# Side-chain changes in a nanobody against a plant leucine-rich repeat protein

The target was a leucine-rich repeat-containing N-terminal plant-type domain-containing protein from Mesangiospermae, or possibly one domain of it.

Target sequence: MFLSVLYVVLTVTYSHTSADTYWFLRIKSKFVDTEGVLDSWSPGANICSWNGLKCSANFTQVVSLNLSGSGLAGSISPEVSHIISLQTLDLSSNFLIGTIPPELGQLENLKELHLYSNFISGKIPAEIGLFEELASS

Starting nanobody (VHH) sequence: QVQLQESGGGLVQAGGSLRLSCAASGSLSSFAGIGWYRQAPGKEREFVAAIITGDLLLYADSVKGRFTISRDNAKNTVYLQMNSLKPEDTAVYYCAVILRANFDKMYWGQGTQVTVSS

Co-folded model of the target and the binder:
């Protein structure tokens, strides 16, 4: 009885977005956030209320990450590729360093990618240019 | 309009040191970030170091512990002290800025050559 009720509550609370929570917290760990823009990114809060995230109309999927102009340093985590529902990624106008992870090419639903005005090095990976939603072909 | 003038490049033996300077035409307080990129022959331009708002210092992993970025606000100048230089540090070094008023645009200097002989 008691364990069965707890099990049902736990399975409900870690629904289909719980894996995204894990990945977003790893993504957060690659950022340097001196302005506290990501303070709402905590396991105790609904992921759809996290600053910069937008969910689908039924709140079951994260479809947008927009942290443009947020004063973020650090690097773009390849773990962004695990947010397979993502349609928009906007990290423009920050202080990000490193390279663009080729793993972003795994985001099959991605339609908008904005990385300009950062300290990023190197070329746009070929893996990103292969997705027709990003490059009309 | 921002004008950036780099100086301090040259030829140095491996293990040696150089200090690069970047003099800016505007006040450093108007910049959201100012720093250094480098480009070796046949390679893409890569980030080296920067100072951003809040005096946070950023370094590429390849230069951490060897390079130090600093600034002199009275002279509107940013410095890159490069120690323990290696042949792979050979490149043209560019000063770059992002303005607080316009994060959408990066401004570049003309570059200064650094050559590290083995």
């Amino acid at each position: 009885m008691f364990l069965s009720v707890l099990y049902v509550v736990l399975t409900v609370t870690y629904s289909h977005t719980s894996a995204d929570t894990y990945w977003f917290l790893r993504i957060k760990s690659k950022f340097v956030d001196t302005e506290g823009v990501l303070d709402s990114w905590s396991p105790g809060a609904n992921i759809c209320s996290w600053n910069g995230l937008k969910c689908s109309a039924n709140f079951t999927q994260v479809v947008s990450l927009n942290l443009s102009g947020s004063g973020l340093a650090g690097s773009i985590s390849p773990e962004v590729s695990h947010i397979i529902s993502l349609q928009t990624l906007d990290l423009s106008s920050n202080f990000l360093i490193g390279t663009i992870p080729p793993e972003l090419g795994q985001l099959e639903n991605l339609k908008e990618l904005h990385l300009y005005s950062n300290f990023i090095s190197g070329k746009i990976p070929a893996e990103i240019g292969l997705f027709e939603e990003l490059a009309s072909s | 309009q921002v004008q950036l003038q780099e100086s301090g490049g040259g030829l140095v033996q491996a293990g040696g040191s150089l200090r690069l300077s970047c003099a800016a035409s505007g006040s450093l307080s108007s910049f959201a970030g100012i720093g250094w990129y480098r480009q070796a022959p046949g390679k893409e331009r890569e980030f080296v170091a920067a100072i951003i708002t809040g005096d946070l210092l950023l370094y590429a992993d390849s230069v951490k512990g060897r390079f130090t970025i600093s600034r002199d606000n009275a002279k509107n100048t940013v410095y890159l002290q490069m120690n323990s230089l290696k042949p792979e540090d050979t490149a043209v070094y560019y000063c770059a800025v992002i303005l607080r008023a316009n994060f959408d645009k990066m401004y570049w200097g003309q570059g200064t050559q650094v050559t590290v002989s083995s």

Residues are numbered sequentially along each chain, without an antibody numbering scheme. The site lay in target loops, including the stretches Gly69 to Ala73, Ser93 to Ile97 and Ser117 to Phe119. The starting nanobody met it with all three CDRs and the framework residues Tyr37, Glu44 and Phe47.

All structures and binding outcomes described here came from computation, and none was measured. Each step altered the parent sequence, meaning the best design up to that point, and was compared with it.

## 1. Lys105→Arg

Lys105→Arg, in CDR3, left the score about level. The lysine had only grazed target Ser117, whereas the arginine formed a backbone hydrogen bond with it. Meanwhile, binder Asp104 lost its hydrogen bond to target Ser93, so gain and loss may have cancelled. The parent sequence was retained.

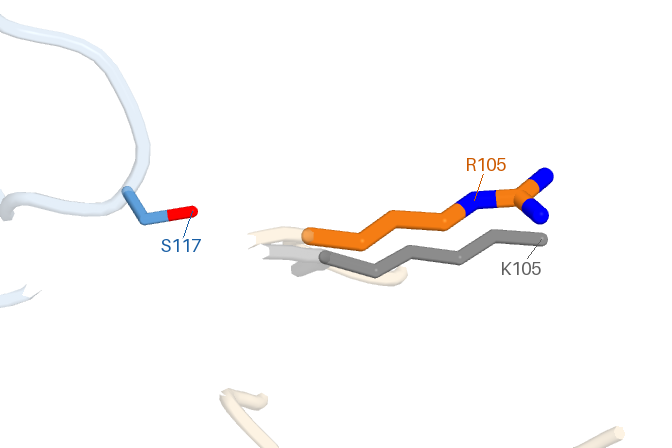
Lys105→Arg beside target Ser117, with the old side chain in gray, the new one in orange and target residues in blue. In every panel, a dashed line is a polar contact in that particular model; a bond that most other predictions lack is treated as absent in the text.

## 2. Ile34→Leu

The CDR1 change Ile34→Leu was expected to hurt binding and was discarded. The isoleucine had no stable contact with the target, and the variant could not be placed reliably, so contacts did not explain the result. An indirect effect on the nanobody's own packing was possible.

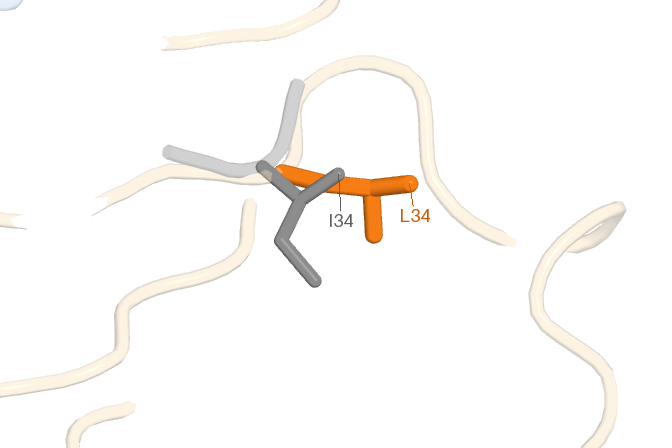
Ile34→Leu, with no target residue near enough to be drawn.

## 3. Met106→Leu

By the score, Met106→Leu in CDR3 was neither superior nor inferior. Methionine had rested against target Phe119, but the leucine variant's binding position was uncertain, leaving it unknown whether that contact survived. The parent sequence kept its methionine.

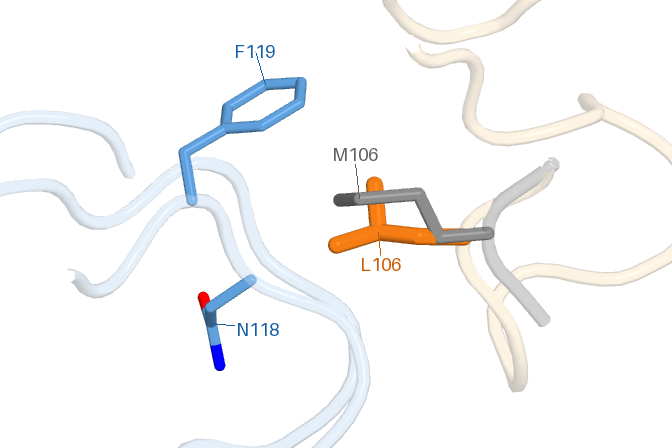
Met106→Leu with target Asn118 and Phe119.

## 4. Ala50→Val

Ala50→Val, in CDR2, was inferior by the score and was dropped. The alanine had lain against target Phe119. No dependable arrangement emerged for the variant, but valine's two additional methyl groups may have crowded the aromatic ring.

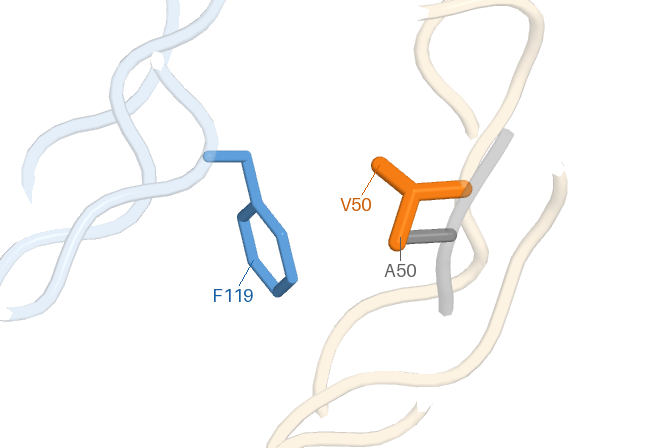
Ala50→Val with target Phe119.

## 5. Leu58→Asn

The CDR2 change Leu58→Asn was also expected to hurt, and leucine stayed. It had made a nonpolar contact with target Ala73. Although the variant's placement was unresolved, a polar amide was plausibly a poor partner for this hydrophobic part of the surface.

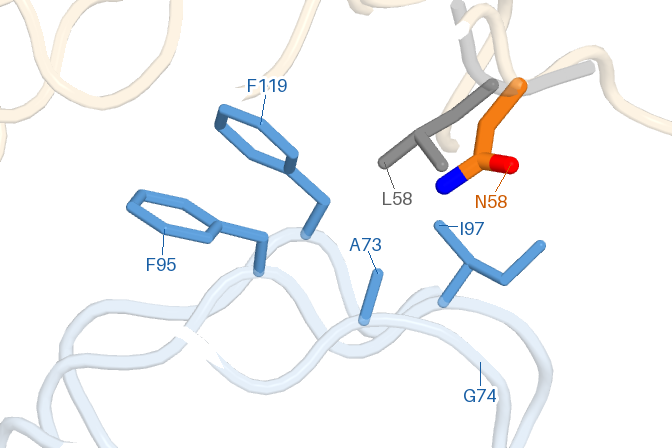
Leu58→Asn with target Ala73, Gly74, Phe95, Ile97 and Phe119.

## 6. Ala32→Val

With Ala32→Val in CDR1, the design was inferior to the parent sequence by the score and was set aside. Alanine had touched target Phe95, while the valine variant yielded no trustworthy complex. There may have been too little room for a branched side chain beside the ring.

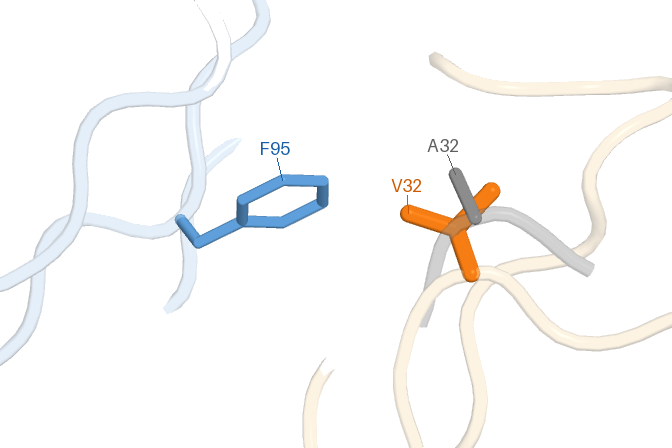
Ala32→Val with target Phe95.

## 7. Phe103→Leu

Phe103→Leu, in CDR3, was superior by the score and entered the parent sequence. Phenylalanine had packed against target Ser93 and Phe95 and made a backbone hydrogen bond to Ser117. Leucine gave up that packing but made backbone hydrogen bonds to both serines.

Elsewhere, binder Leu58 gained contacts with target Ile97 and Phe119, while binder Asp104 lost its backbone bond to Ser117. Removing the bulky ring may have let the nanobody settle differently on the site.

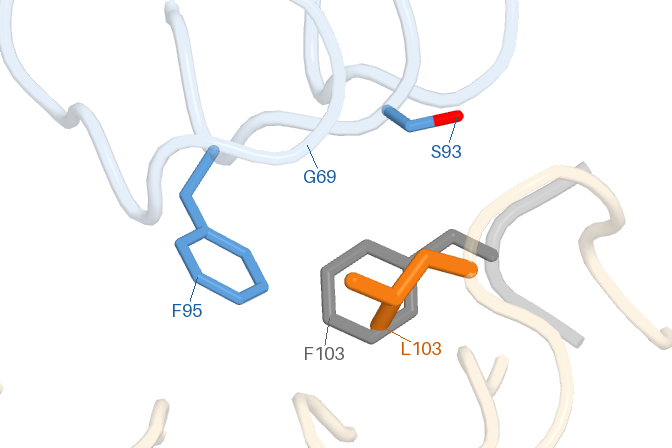
Phe103→Leu with target Gly69, Ser93 and Phe95.

## 8. Ile52→Val

The CDR2 change Ile52→Val was expected to help and was carried forward. Valine, one carbon smaller, kept both of isoleucine's partners, target Phe95 and Phe119. The neighbouring binder residue Thr53 now also reached Phe95, suggesting that the shorter side chain allowed the loop a closer approach.

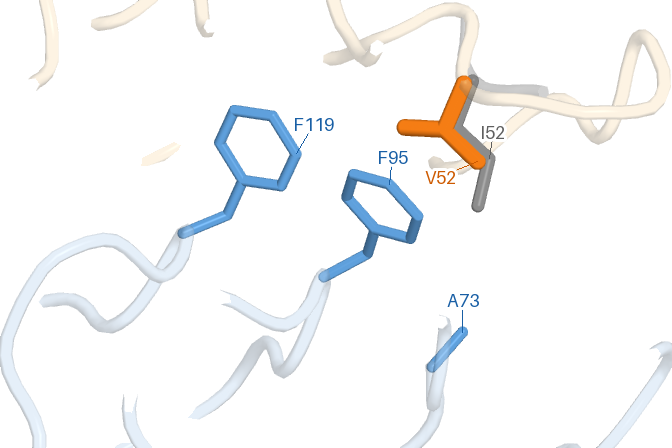
Ile52→Val with target Ala73, Phe95 and Phe119.

## 9. Met106→Arg

Met106→Arg gave a design that was superior by the score, and it became the parent sequence. Methionine's contact with target Phe119 was replaced by a hydrogen bond to the backbone of Asn118, an interaction well suited to arginine's long reach and polar tip. Binder Leu56 also met target Val32, and binder Asp104 bonded to Ser117.

In exchange, binder Tyr37 lost its hydrogen bonds to the backbone of target Phe119 and Ile120, and binder Glu44 left target Gly122. With so much rearranged, the benefit could not be assigned to one bond.

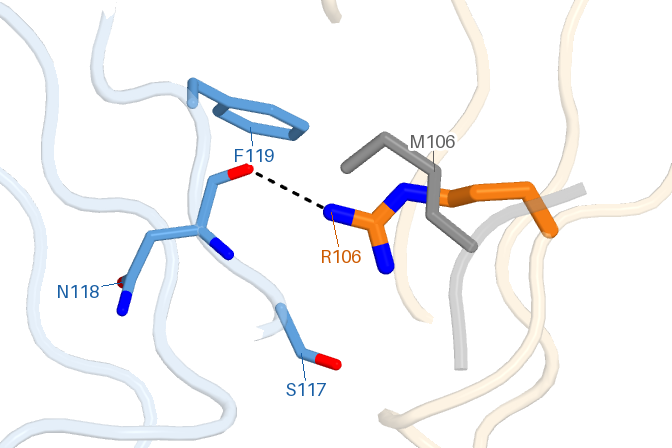
Met106→Arg with target Ser117, Asn118 and Phe119.

## 10. Thr53→Leu and Asp104→Gly

Together, Thr53→Leu in CDR2 and Asp104→Gly in CDR3 were expected to help, and both were kept. In the parent sequence, threonine only brushed target Thr34, Glu35 and Phe95, whereas the longer leucine packed against Glu35, Gly71 and Phe95. Aspartate had hydrogen-bonded to target Ser93 and Ser117, and glycine made only a backbone bond to Ser117.

Binder Ile98 gained contact with Phe95, and binder Leu103 with Ser93 and Phe95. Binder Leu56 parted from target Val32, and binder Arg106 lost its bond to Asn118. Fuller burial of Phe95 may have outweighed these losses, but neither change was tested alone.

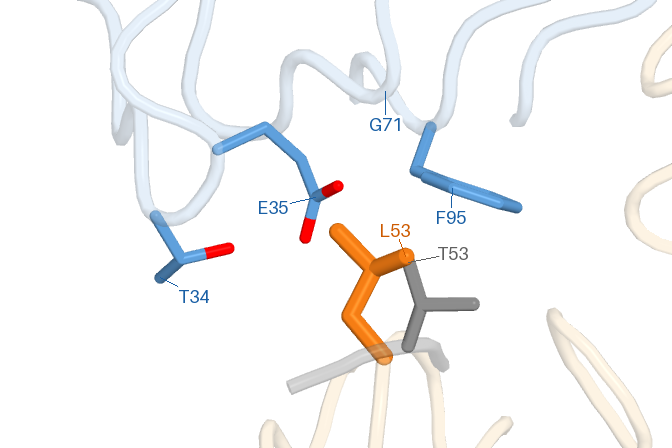
Thr53→Leu with target Thr34, Glu35, Gly71 and Phe95.

## 11. Leu53→Phe and Leu103→Val

The pair Leu53→Phe and Leu103→Val was far inferior by the score and was rejected. Phenylalanine kept the contacts with target Gly71 and Phe95 but lost Glu35. Leu103 had lain against target Gly69, Ser93 and Phe95, whereas the shorter valine scarcely reached Ser93.

Binder Phe47 gained contact with target Ile97, and binder Arg106 regained its bond to Asn118, without rescuing the design. Lost packing was a likely cause, although the two changes could not be separated.

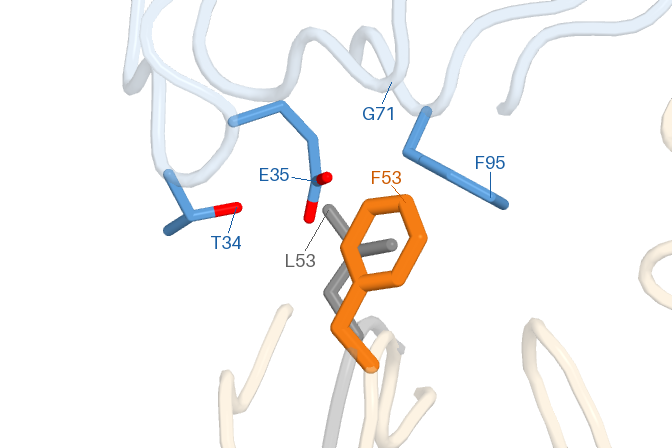
Leu53→Phe with target Thr34, Glu35, Gly71 and Phe95.

## 12. Val52→Phe

Val52→Phe was expected to hurt severely, so valine remained. It had contacted both target Phe95 and Phe119, and the variant could not be positioned with confidence. Since even isoleucine had been inferior here, a third aromatic ring was probably too large.

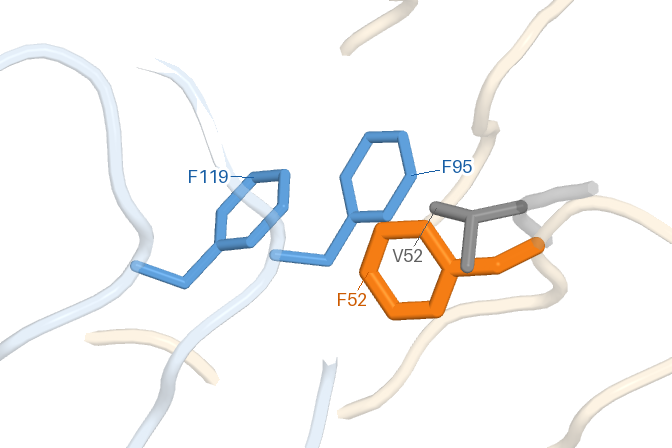
Val52→Phe with target Phe95 and Phe119.

## 13. Ala101→Glu

The score hardly moved with Ala101→Glu in CDR3, and the change was not adopted. Neither residue held a lasting contact with the target, which may explain why the added charge was tolerated. Binder Leu56 touched target Val32 again, to no evident benefit.

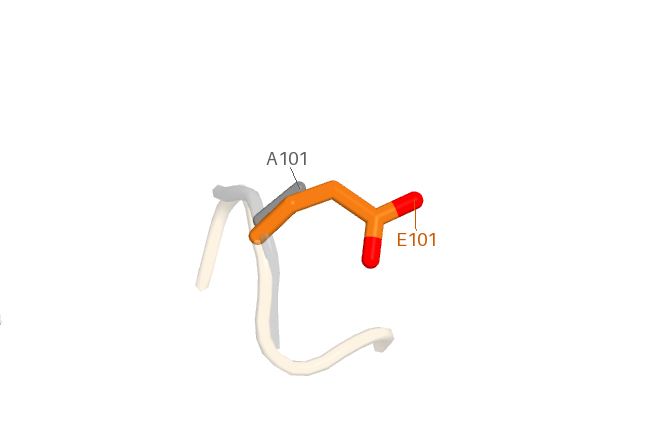
Ala101→Glu, with no target residue within drawing range.

## 14. Val52→Pro

Val52→Pro left the design far inferior by the score, and the parent sequence stood. No reliable complex showed what became of valine's contacts with target Phe95 and Phe119. Proline is similar in size, but it restricts the backbone and lacks an amide hydrogen, so it may have distorted CDR2.

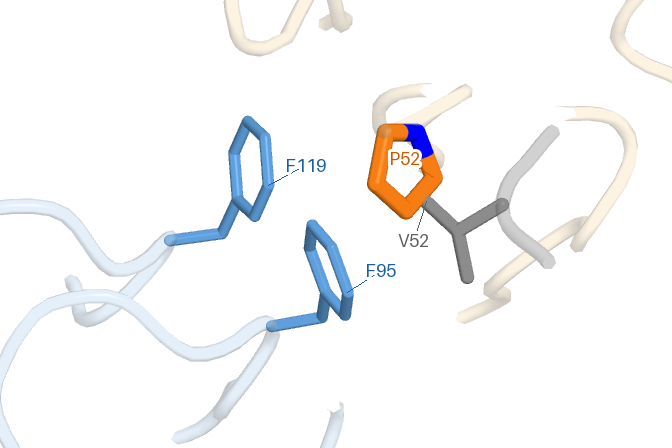
Val52→Pro with target Phe95 and Phe119.

## 15. Ala50→Ser and Ile98→Ser

Combining Ala50→Ser in CDR2 with Ile98→Ser in CDR3 was expected to hurt greatly, and neither was kept. Alanine had contacted target Phe119, and isoleucine both Phe95 and Phe119. The variant's placement was uncertain, but two hydroxyl groups plausibly made poor replacements for this hydrophobic cover. The share due to each change remained unknown.

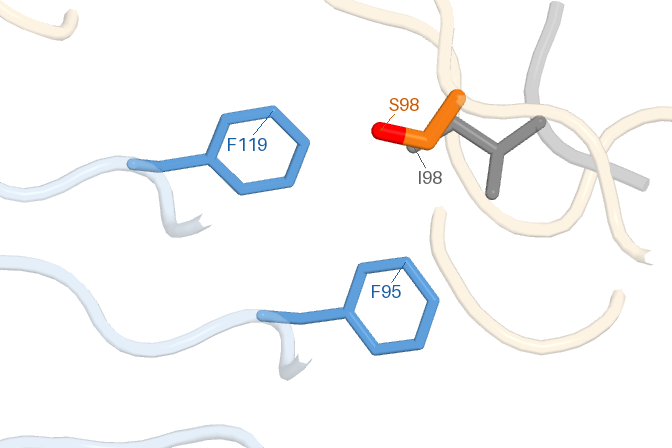
Ile98→Ser with target Phe95 and Phe119.

## The resulting design and what the target favored

The best design came from step 10 and carried Ile52→Val, Thr53→Leu, Phe103→Leu, Asp104→Gly and Met106→Arg. It was far superior to the start by the score, and its interface was predicted with confidence.

Final sequence: QVQLQESGGGLVQAGGSLRLSCAASGSLSSFAGIGWYRQAPGKEREFVAAIVLGDLLLYADSVKGRFTISRDNAKNTVYLQMNSLKPEDTAVYYCAVILRANLGKRYWGQGTQVTVSS

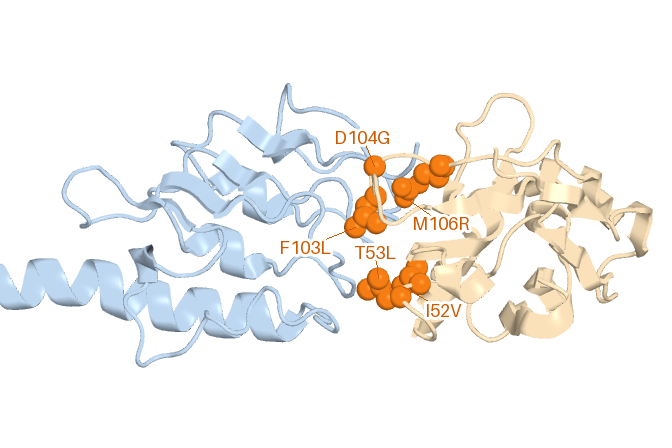
The final complex, with the target in pale blue, the binder in pale orange and side chains differing from the start as orange spheres.

The predictions favored close hydrophobic packing around target Phe95 and Phe119. Binder Val52 and Ile98 touched both rings, while Tyr37, Phe47, Ala50 and Leu58 further enclosed Phe119, and Leu53 and Leu103 flanked Phe95. Size appeared to matter: alanine was preferred to valine at binder positions 32 and 50, valine to larger residues at 52, and leucine to phenylalanine at 103.

At the polar edge near target Ser117, the predictions favored arginine at binder position 106 and, in combination with Leu53, a glycine at 104 that bonded through its backbone. They weighed against phenylalanine or proline at 52, leucine at 34 and asparagine at 58. They also disfavored Phe53 with Val103 and Ser50 with Ser98, though these were judged only as pairs.